Interviewer: The target is a DUF3990 domain-containing protein from Bacteroidota, and its site spans helices and neighbouring loops.

The target sequence is: MTITLEGFHGTDNALVDSILSNGLRPSLGDKEWLGDGGYFFVQGINLEPEKQAEQWAVISAWDNRAKKNKYLSYAVLRGVIEVKEENFLDLTTADGIEILNYIQEKCISKLAEIGQKLQYIDGYLINFARGEKLFDIEVSKGNFYIKIRKEDRVFKLSRRTPNCTICSVYNPQKNIVNIEITKNGRI

The starting minibinder, 87 residues long, is: MDFSKMSREELEKYARLGLEVLKKEYPESYEHFYGGFDDETVVSVIADNLEDYDDEDAWEGFGDEADQQYLDNVEFLVEIVEDIINQ

Structure prediction before any mutation:
């Protein structure tokens, strides 16, 4: 059975032509919410994922080292993502969380080695499971609190309940079957 | 400089001066971190950050990339305010 997701990706407008021609390149890092993948805001606990992707494109423009925006023109892309149910890790479900718990148990000695270097281990666990071939995970989905807006950051507040649903696509060439621009804007 | 030992009045004074430097000389940083908030709110936030800067417990749980960017901006504001004091 094939799962279909509609997702929204906010990015530098200068990258759009390359994305449309060559495909979306994954974000990398064990600190990423869902590991190494192409990230999209999707319908879930938030009813306006396209708006969230736009807000993300704006706030992500900030180059902290240069203390300025690295781009002033952004775009929001709409992606259609297809994945077989057996290759879909849905962390919004009890079954998905049970799989993640299993991965964590298999990872226990590695977690001891990395110590307290990671505040959150979700992305690390997924990268580990994919790297060790414990599961053939092609797309994952989860609910997170992501500091998308200025007020999320300005008031130095932490929240345990999520504000968005995102997915990560680990092989965009295979699983993104359509991608198109839906919005441009300036910061 | 030990901002944790300042009175609230002193902290808000320096926060206000730091905010004015940020607006004038670093408008992109001002817009990114504080754009859209009224000045009194921003002054209060900056004053809190100056007071808490060296207190590791005050920043516990601030570990993701957005948190790091926020902390780096607080460090930048500390530098701005220290330059003001030393003039």
């Amino acid at each position: 059975m094939t799962i279909t997701l509609e997702g929204f990706h906010g990015t530098d407008n200068a990258l759009v032509d390359s994305i449309l021609s060559n495909g979306l390149r994954p974000s990398l890092g064990d600190k990423e919410w869902l590991g190494d993948g192409g990230y999209f805001f999707v319908q879930g606990i938030n009813l306006e994922p396209e708006k969230q992707a736009e807000q993300w494109a704006v706030i992500s423009a900030w180059d902290n080292r240069a203390k300025k925006n690295k781009y002033l023109s952004y775009a929001v892309l709409r992606g259609v993502i297809e994945v077989k149910e057996e290759n879909f890790l849905d962390l919004t479900t009890a079954d998905g969380i049970e799989i993640l718990n299993y991965i964590q148990e298999k990872c226990i000695s590695k977690l001891a080695e990395i110590g307290q270097k990671l505040q959150y281990i979700d992305g690390y666990l997924i990268n580990f499971a994919r790297g060790e071939k414990l599961f053939d995970i092609e797309v994952s989905k989860g609910n997170f609190y992501i500091k998308i807006r200025k007020e999320d950051r300005v008031f130095k507040l932490s929240r345990r309940t999520p504000n968005c649903t995102i997915c990560s696509v680990y092989n965009p060439q295979k699983n993104i079957v359509n991608i198109e621009i839906t919005k441009n804007g300036r910061i | 400089m030990d901002f944790s030992k300042m009175s609230r009045e002193e902290l808000e004074k320096y926060a206000r001066l730091g905010l004015e430097v940020l607006k004038k000389e670093y408008p992109e940083s001002y817009e990114h971190f504080y754009g859209g908030f009224d000045d009194e709110t921003v002054v209060s936030v900056i004053a809190d950050n100056l007071e808490d800067y060296d207190d590791e417990d005050a920043w516990e749980g601030f570990g993701d990339e957005a948190d790091q960017q926020y902390l780096d901006n607080v460090e930048f504001l500390v530098e701005i305010v220290e330059d003001i004091i030393n003039q």

How do the two meet?

Designer: The binder's second helix lies against target Trp62. Binder Phe37 and Val45 cover target Val154 and Phe155, while binder Asp52 and Asp67 pair with target Lys156 and Lys147, respectively. Nothing here comes from an assay; all structures and effects on binding are computed.

Interviewer: In the first trial, where does Glu28→Asn + Phe33→Ile + Asp67→Gln land relative to the baseline, meaning the best design so far?

Designer: Below it, in the prediction, so the starting design stays. Phe33 rests on target Trp62, whereas isoleucine only grazes target Lys150 and Val154. Asn28 loses touch with target Lys68, and Gln67 meets target Lys147 without the salt bridge. Any of these losses could contribute.

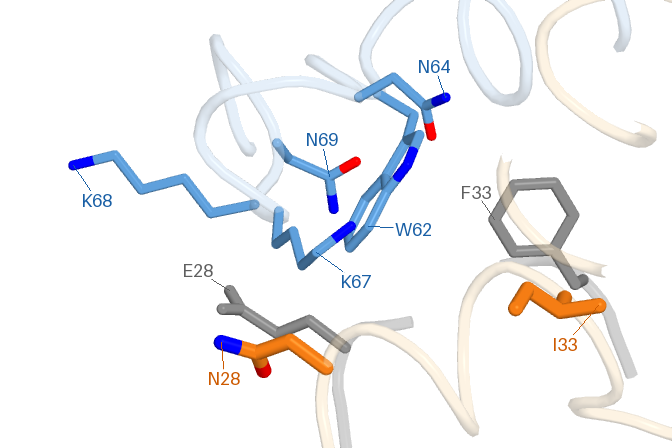
Glu28→Asn and Phe33→Ile, with old side chains gray, new ones orange, and target residues including Trp62 and Lys68 blue. Only one of the repeated predictions is pictured each time, with dashes for its possible hydrogen bonds; some don't hold up in repeat predictions, and the text doesn't count them.

Interviewer: What's the predicted effect of Glu31→Arg + Phe37→His on binding?

Designer: Negative, and strongly so. Glu31 pairs with target Lys150, and Phe37 nestles among target Lys150, Glu151, Val154 and Phe155. The variant cannot be placed reliably, so charge repulsion and a weakened hydrophobic patch are only inferences.

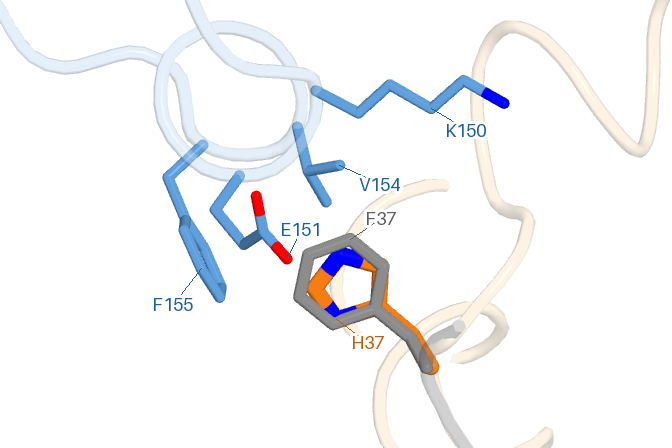
Phe37→His with target Lys150, Glu151, Val154 and Phe155.

Interviewer: Is Ala58→Phe + Asp67→Ser expected to increase affinity?

Designer: No, little change is expected, and neither substitution is kept. In the binder's loop, Phe58 retains the backbone hydrogen bond to target Lys156 and adds packing. Salt bridges from binder positions 52 and 67 disappear, so gains and losses may cancel.

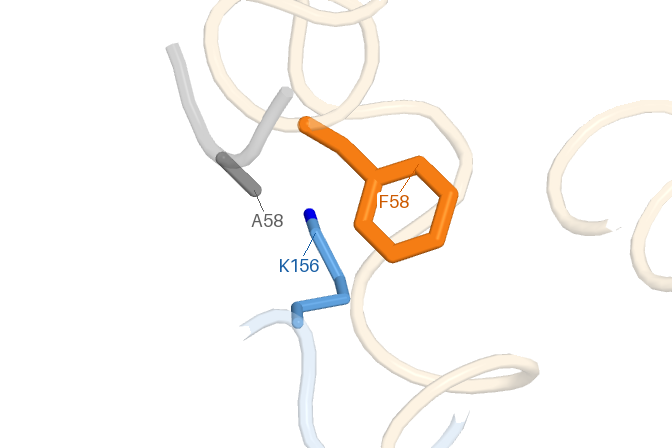
Ala58→Phe beside target Lys156.

Interviewer: Where does Phe33→Val + Phe37→Lys fall against the baseline?

Designer: It is predicted to fall below. Val33 does not reach target Trp62, and Lys37 keeps only target Val154 from the ring's old neighbours. A flexible, charged chain is probably a poor cover for that nonpolar surface.

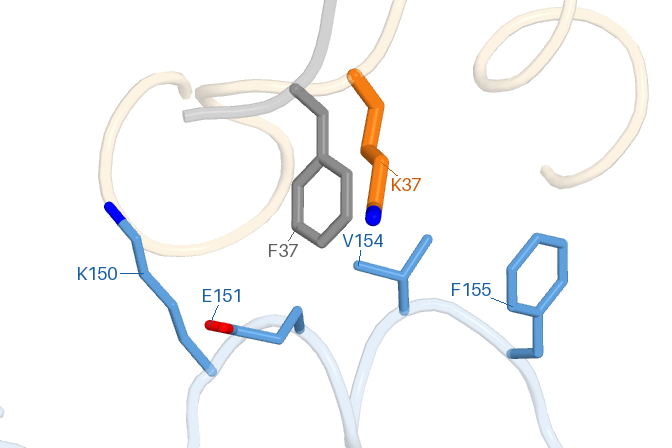
Phe37→Lys with target Lys150, Glu151, Val154 and Phe155.

Interviewer: What's the modelled effect of Gly63→Asn + Ala66→Gly?

Designer: Positive, and both enter the baseline. Loop residue Asn63 hydrogen-bonds to target Gln119, replacing glycine's backbone bond. In helix 4, position 66 trades packing on target Arg153 for a backbone hydrogen bond, and binder Asp64 gains a salt bridge to that arginine. Removing the methyl group may allow a closer approach.

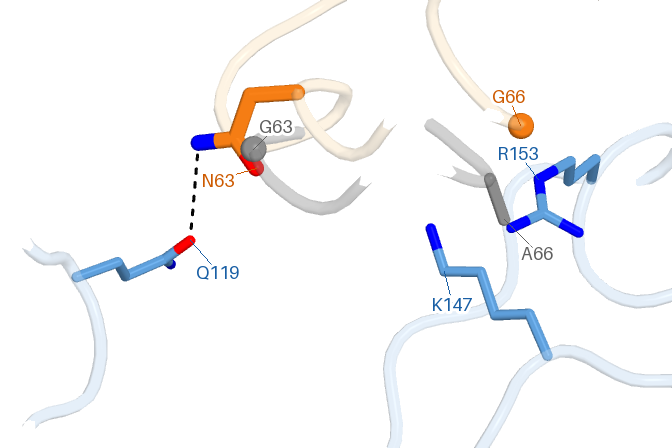
Gly63→Asn and Ala66→Gly with target Gln119, Lys147 and Arg153.

Interviewer: Should we expect higher affinity from Gln69→Leu + Tyr70→His?

Designer: No, a decrease is expected. Leu69 still meets target Asn64, and His70 stays on target Val154 while adding a bond to the backbone of target Arg153. However, binder Asp64 and Asp67 lose their salt bridges to that arginine, which may outweigh the gain.

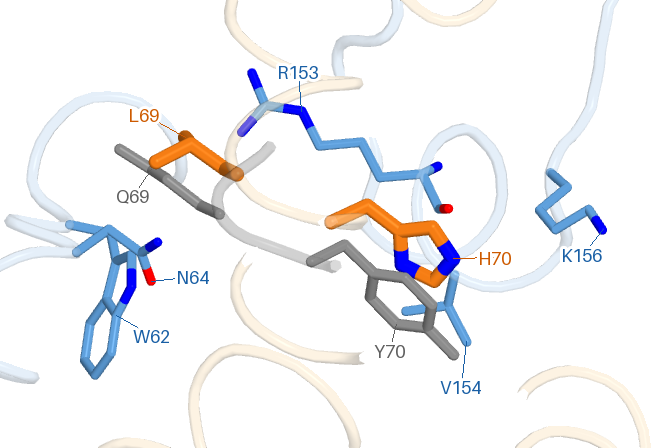
Gln69→Leu and Tyr70→His with target Asn64, Arg153 and Val154.

Interviewer: Where does the Glu28→Ala + Asp64→Glu variant land?

Designer: On par, as computed, so the baseline holds. Position 28 moves from target Lys68 to Trp62. The longer Glu64 gives up the salt bridge to target Arg153 but reaches target Trp33, Ile146 and the backbone of Lys147, apparently an even trade.

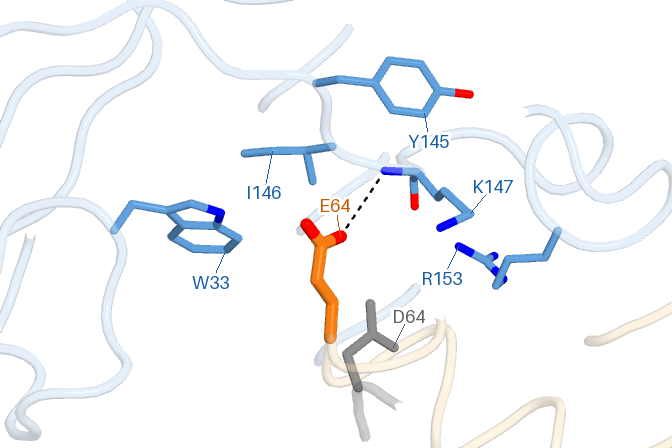
Asp64→Glu with target Trp33, Ile146, Lys147 and Arg153.

Interviewer: What does His32→Arg + Asp72→Glu + Phe76→Asp do to predicted binding?

Designer: Improves it, and all three are carried forward. Arg32 lies on target Trp62 as histidine does, and Glu72 trades a hydrogen bond to target Asn64 for packing. Phe76 only brushes target Lys67, whereas Asp76 forms a salt bridge with it. That charge match is a plausible contributor, though the trial does not isolate it.

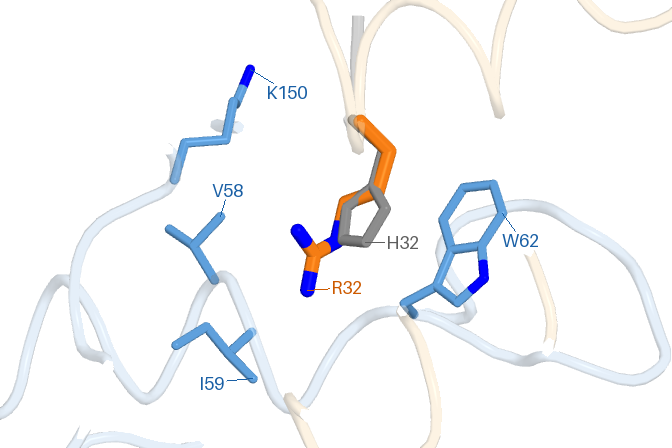
His32→Arg with target Val58, Ile59, Trp62 and Lys150.

Interviewer: Is Arg32→Ile + Phe33→Glu expected to tighten binding?

Designer: No, a large decrease is expected. Both baseline residues lean on target Trp62, and the variant has no dependable placement. Guanidinium and phenyl groups offer flat faces to a tryptophan, and these replacements probably suit it less well.

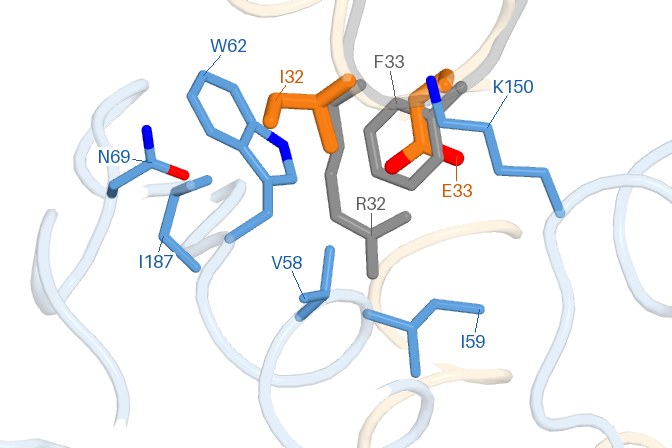
Arg32→Ile and Phe33→Glu with target Ile59, Trp62 and Lys150.

Interviewer: How does Phe62→Asp + Asn63→Asp + Gly66→Phe compare with the baseline?

Designer: It is predicted to land far below. Phe62 lies against target Lys147, Arg153 and Lys156, but Asp62 hardly reaches even the first. Despite their charge, these residues seem to favor a ring along their carbon chains. Asp63 moves from target Tyr120 to Gln119, and Phe66 meets target Trp56, Ile59 and Arg153 but loses glycine's backbone bond.

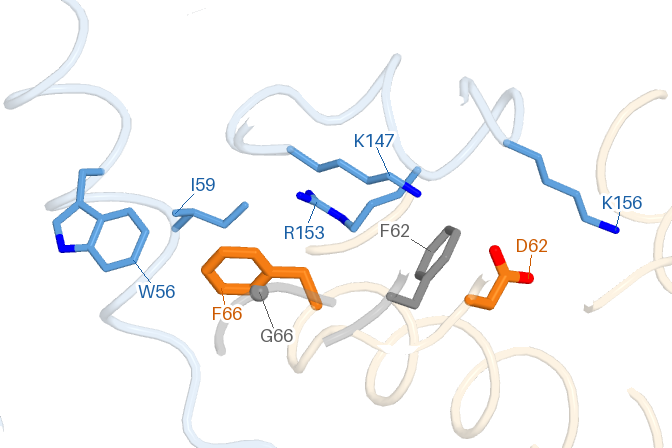
Phe62→Asp and Gly66→Phe with target Trp56, Ile59, Lys147, Arg153 and Lys156.

Interviewer: What's the computed effect of Glu28→Lys + Tyr34→Trp + Asp64→His?

Designer: Sharply negative. In the baseline, Glu28 touches target Trp62, Tyr34 skims target Lys150 and Val154, and Asp64 sits by target Trp33 and Trp56 while pairing with Arg153. The variant's pose is too uncertain to read, but removing two acids may be costly at such a basic site.

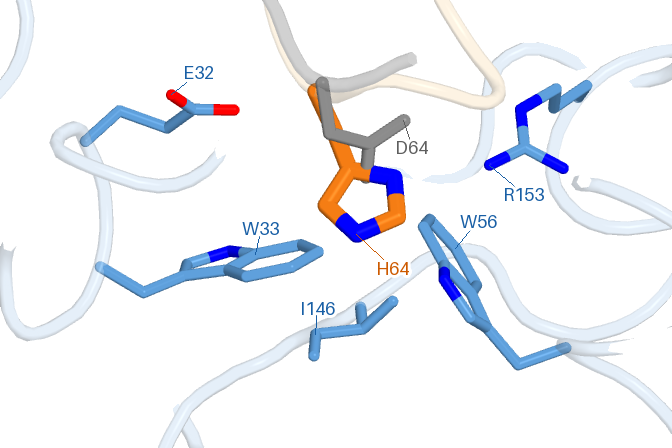
Asp64→His, laid onto the baseline's pose, with target Trp33, Trp56 and Arg153.

Interviewer: Would Arg32→Val + Asp67→Arg + Glu72→Ala be expected to raise affinity?

Designer: No, it is expected to drop. Val32 and Ala72 still contact target Trp62 and Asn64, respectively. Arg67, however, abandons salt bridges to target Lys147 and Arg153 and ends up near target Lys31, and the pose shifts. The charge reversal is a likely cause.

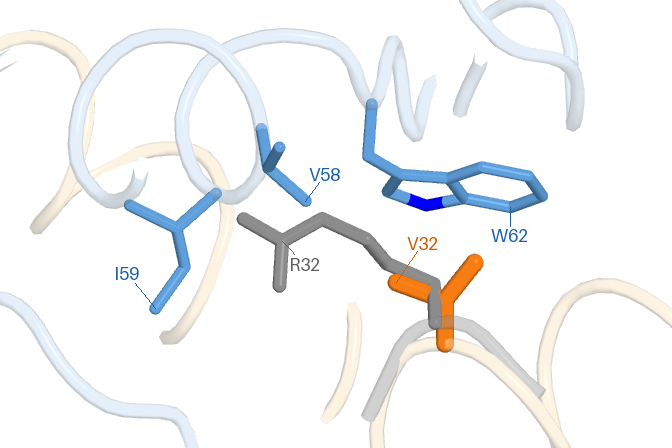
Arg32→Val with target Val58, Ile59 and Trp62.

Interviewer: Where does Asn49→Asp + Leu77→Ile land?

Designer: Above the baseline in the prediction, and both are kept. On helix 3, Asp49 turns a hydrogen bond with target Lys156 into a salt bridge, adding charge with little change of shape. Position 77 has no lasting target contact either way, so any contribution from it is probably indirect.

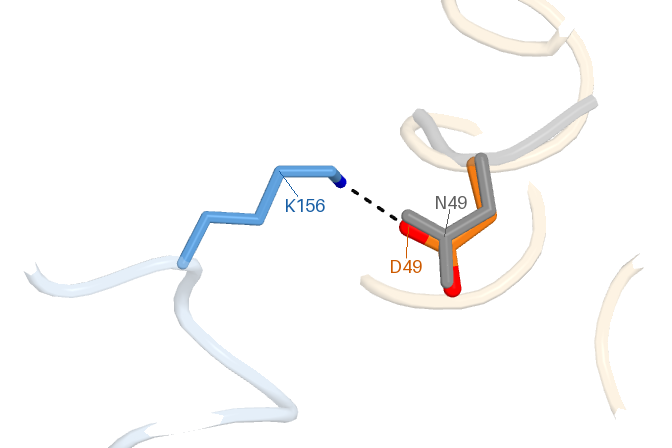
Asn49→Asp beside target Lys156.

Interviewer: What's the predicted effect of Arg32→Tyr + Phe33→Leu + Asp76→Lys?

Designer: Negative, by a wide margin. Tyr32 stays on target Trp62, but Leu33 leaves it, and Lys76 cannot keep the salt bridge to target Lys67. The binder's loop also loses contacts with target Gln119 and Lys147, so the cost may be spread over several places.

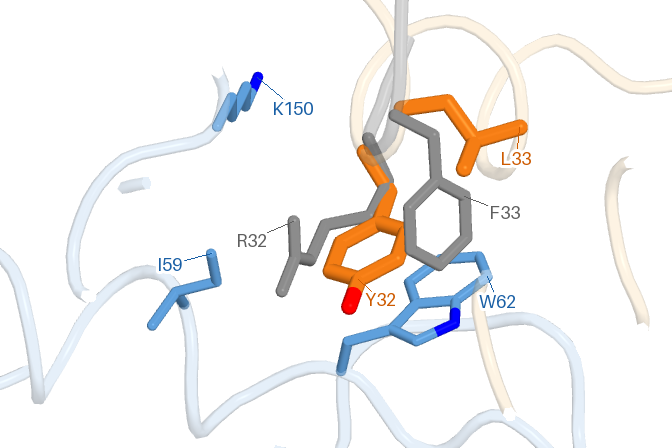
Arg32→Tyr and Phe33→Leu with target Ile59, Trp62 and Lys150.

Interviewer: Is an affinity gain expected from Trp59→Phe + Gly66→Ile?

Designer: No, a steep loss is expected. Phe59 rests on target Lys156 as the tryptophan does. Ile66 presses against target Trp56 and Arg153, but glycine's backbone bond to that arginine disappears, as does the salt bridge from binder Asp64. Bulk at position 66 may disturb these polar contacts.

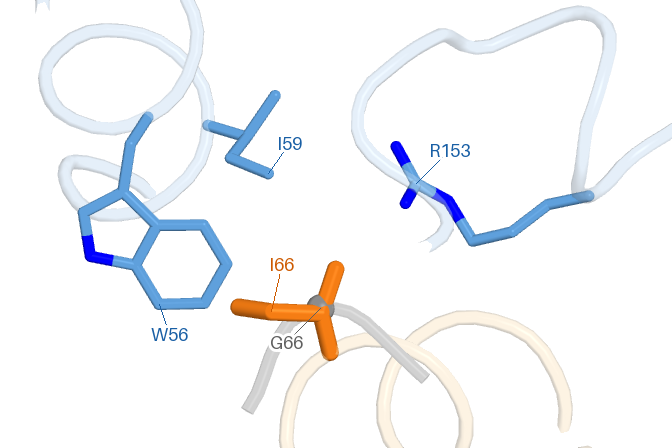
Gly66→Ile with target Trp56, Ile59 and Arg153.

Interviewer: Where does Arg32→His + Phe33→Ile + Asp76→Leu stand against the baseline?

Designer: Far below, as modelled. His32 keeps target Trp62, Ile33 loses it, and Leu76 lets go of target Lys67. This echoes the trial with Leu33 and Lys76, suggesting that what is removed matters more than what replaces it.

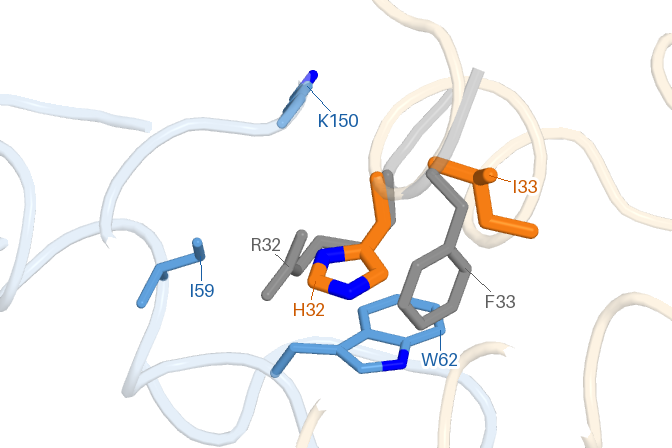
Arg32→His and Phe33→Ile with target Ile59, Trp62 and Lys150.

Interviewer: What's the effect of Val45→Ile + Asp67→Asn + Asn73→His on computed binding?

Designer: Positive, and this becomes the baseline. Ile45 brings a slightly larger side chain to the same target residues, Val154 and Phe155. Asn67 swaps its salt bridges for a hydrogen bond to the backbone of target Lys147 and packing on target Arg153. Position 73, previously out of steady contact, just grazes target Asn64. The contacts do not show which substitution helps.

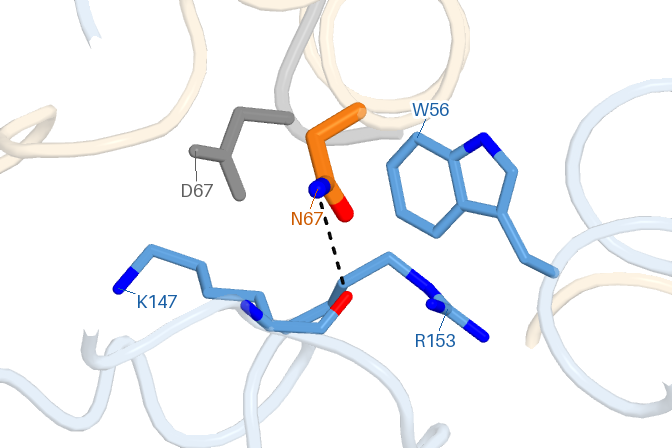
Asp67→Asn with target Trp56, Lys147 and Arg153.

Interviewer: Is Asp49→Ala + Glu72→Met expected to increase affinity?

Designer: No, a large decrease is expected. Asp49 pairs with target Lys156 and Glu72 lies against target Asn64, while the variant yields no trustworthy arrangement. Alanine cannot form that salt bridge, which may explain part of the loss.

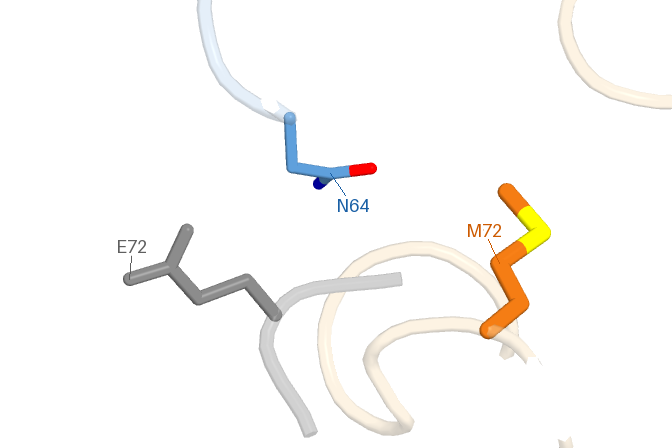
Glu72→Met, laid onto the baseline's pose, beside target Asn64.

Interviewer: Which design comes out best overall?

Designer: The one carrying His32→Arg + Val45→Ile + Asn49→Asp + Gly63→Asn + Ala66→Gly + Asp67→Asn + Asp72→Glu + Asn73→His + Phe76→Asp + Leu77→Ile. It is predicted to be far better than the start, and its interface is modelled with confidence.

Its sequence is: MDFSKMSREELEKYARLGLEVLKKEYPESYERFYGGFDDETVVSIIADDLEDYDDEDAWEGFNDEGNQQYLEHVEDIVEIVEDIINQ

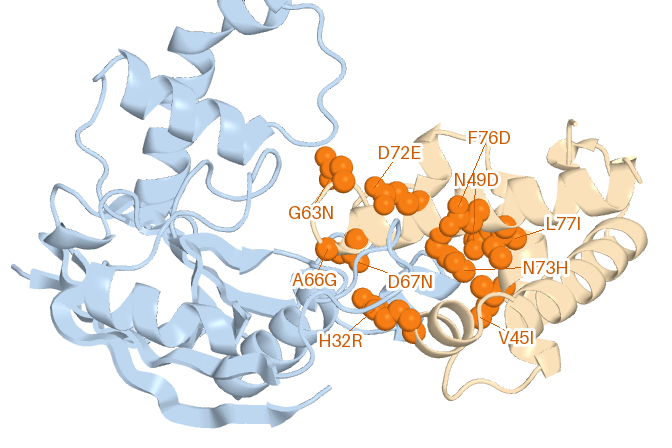
The final complex, with the target pale blue, the binder pale orange, and side chains that differ from the start as orange spheres.

Interviewer: So what does this target want from a binder?

Designer: The predictions favor aromatic anchors with acidic residues around them, though substitutions always come in groups, so each assignment is an inference. The anchors are binder Phe33 on target Trp62, binder Phe37 on target Val154 and Phe155, and binder Phe62 along target Lys147, Arg153 and Lys156. A branched hydrophobic residue at binder position 45 shares Phe37's patch.

They also favor binder Asp49 and Asp52 facing target Lys156, binder Asp76 facing target Lys67, and glycine at binder position 66 beside target Arg153. Not every salt bridge is needed, since neutral asparagine serves at binder position 67. On the binder, the changes to avoid are replacing those phenylalanines, adding bulk at 66, removing the acid at 49 or 76, and placing positive charge at 31, 67 or 76, near the target's lysines.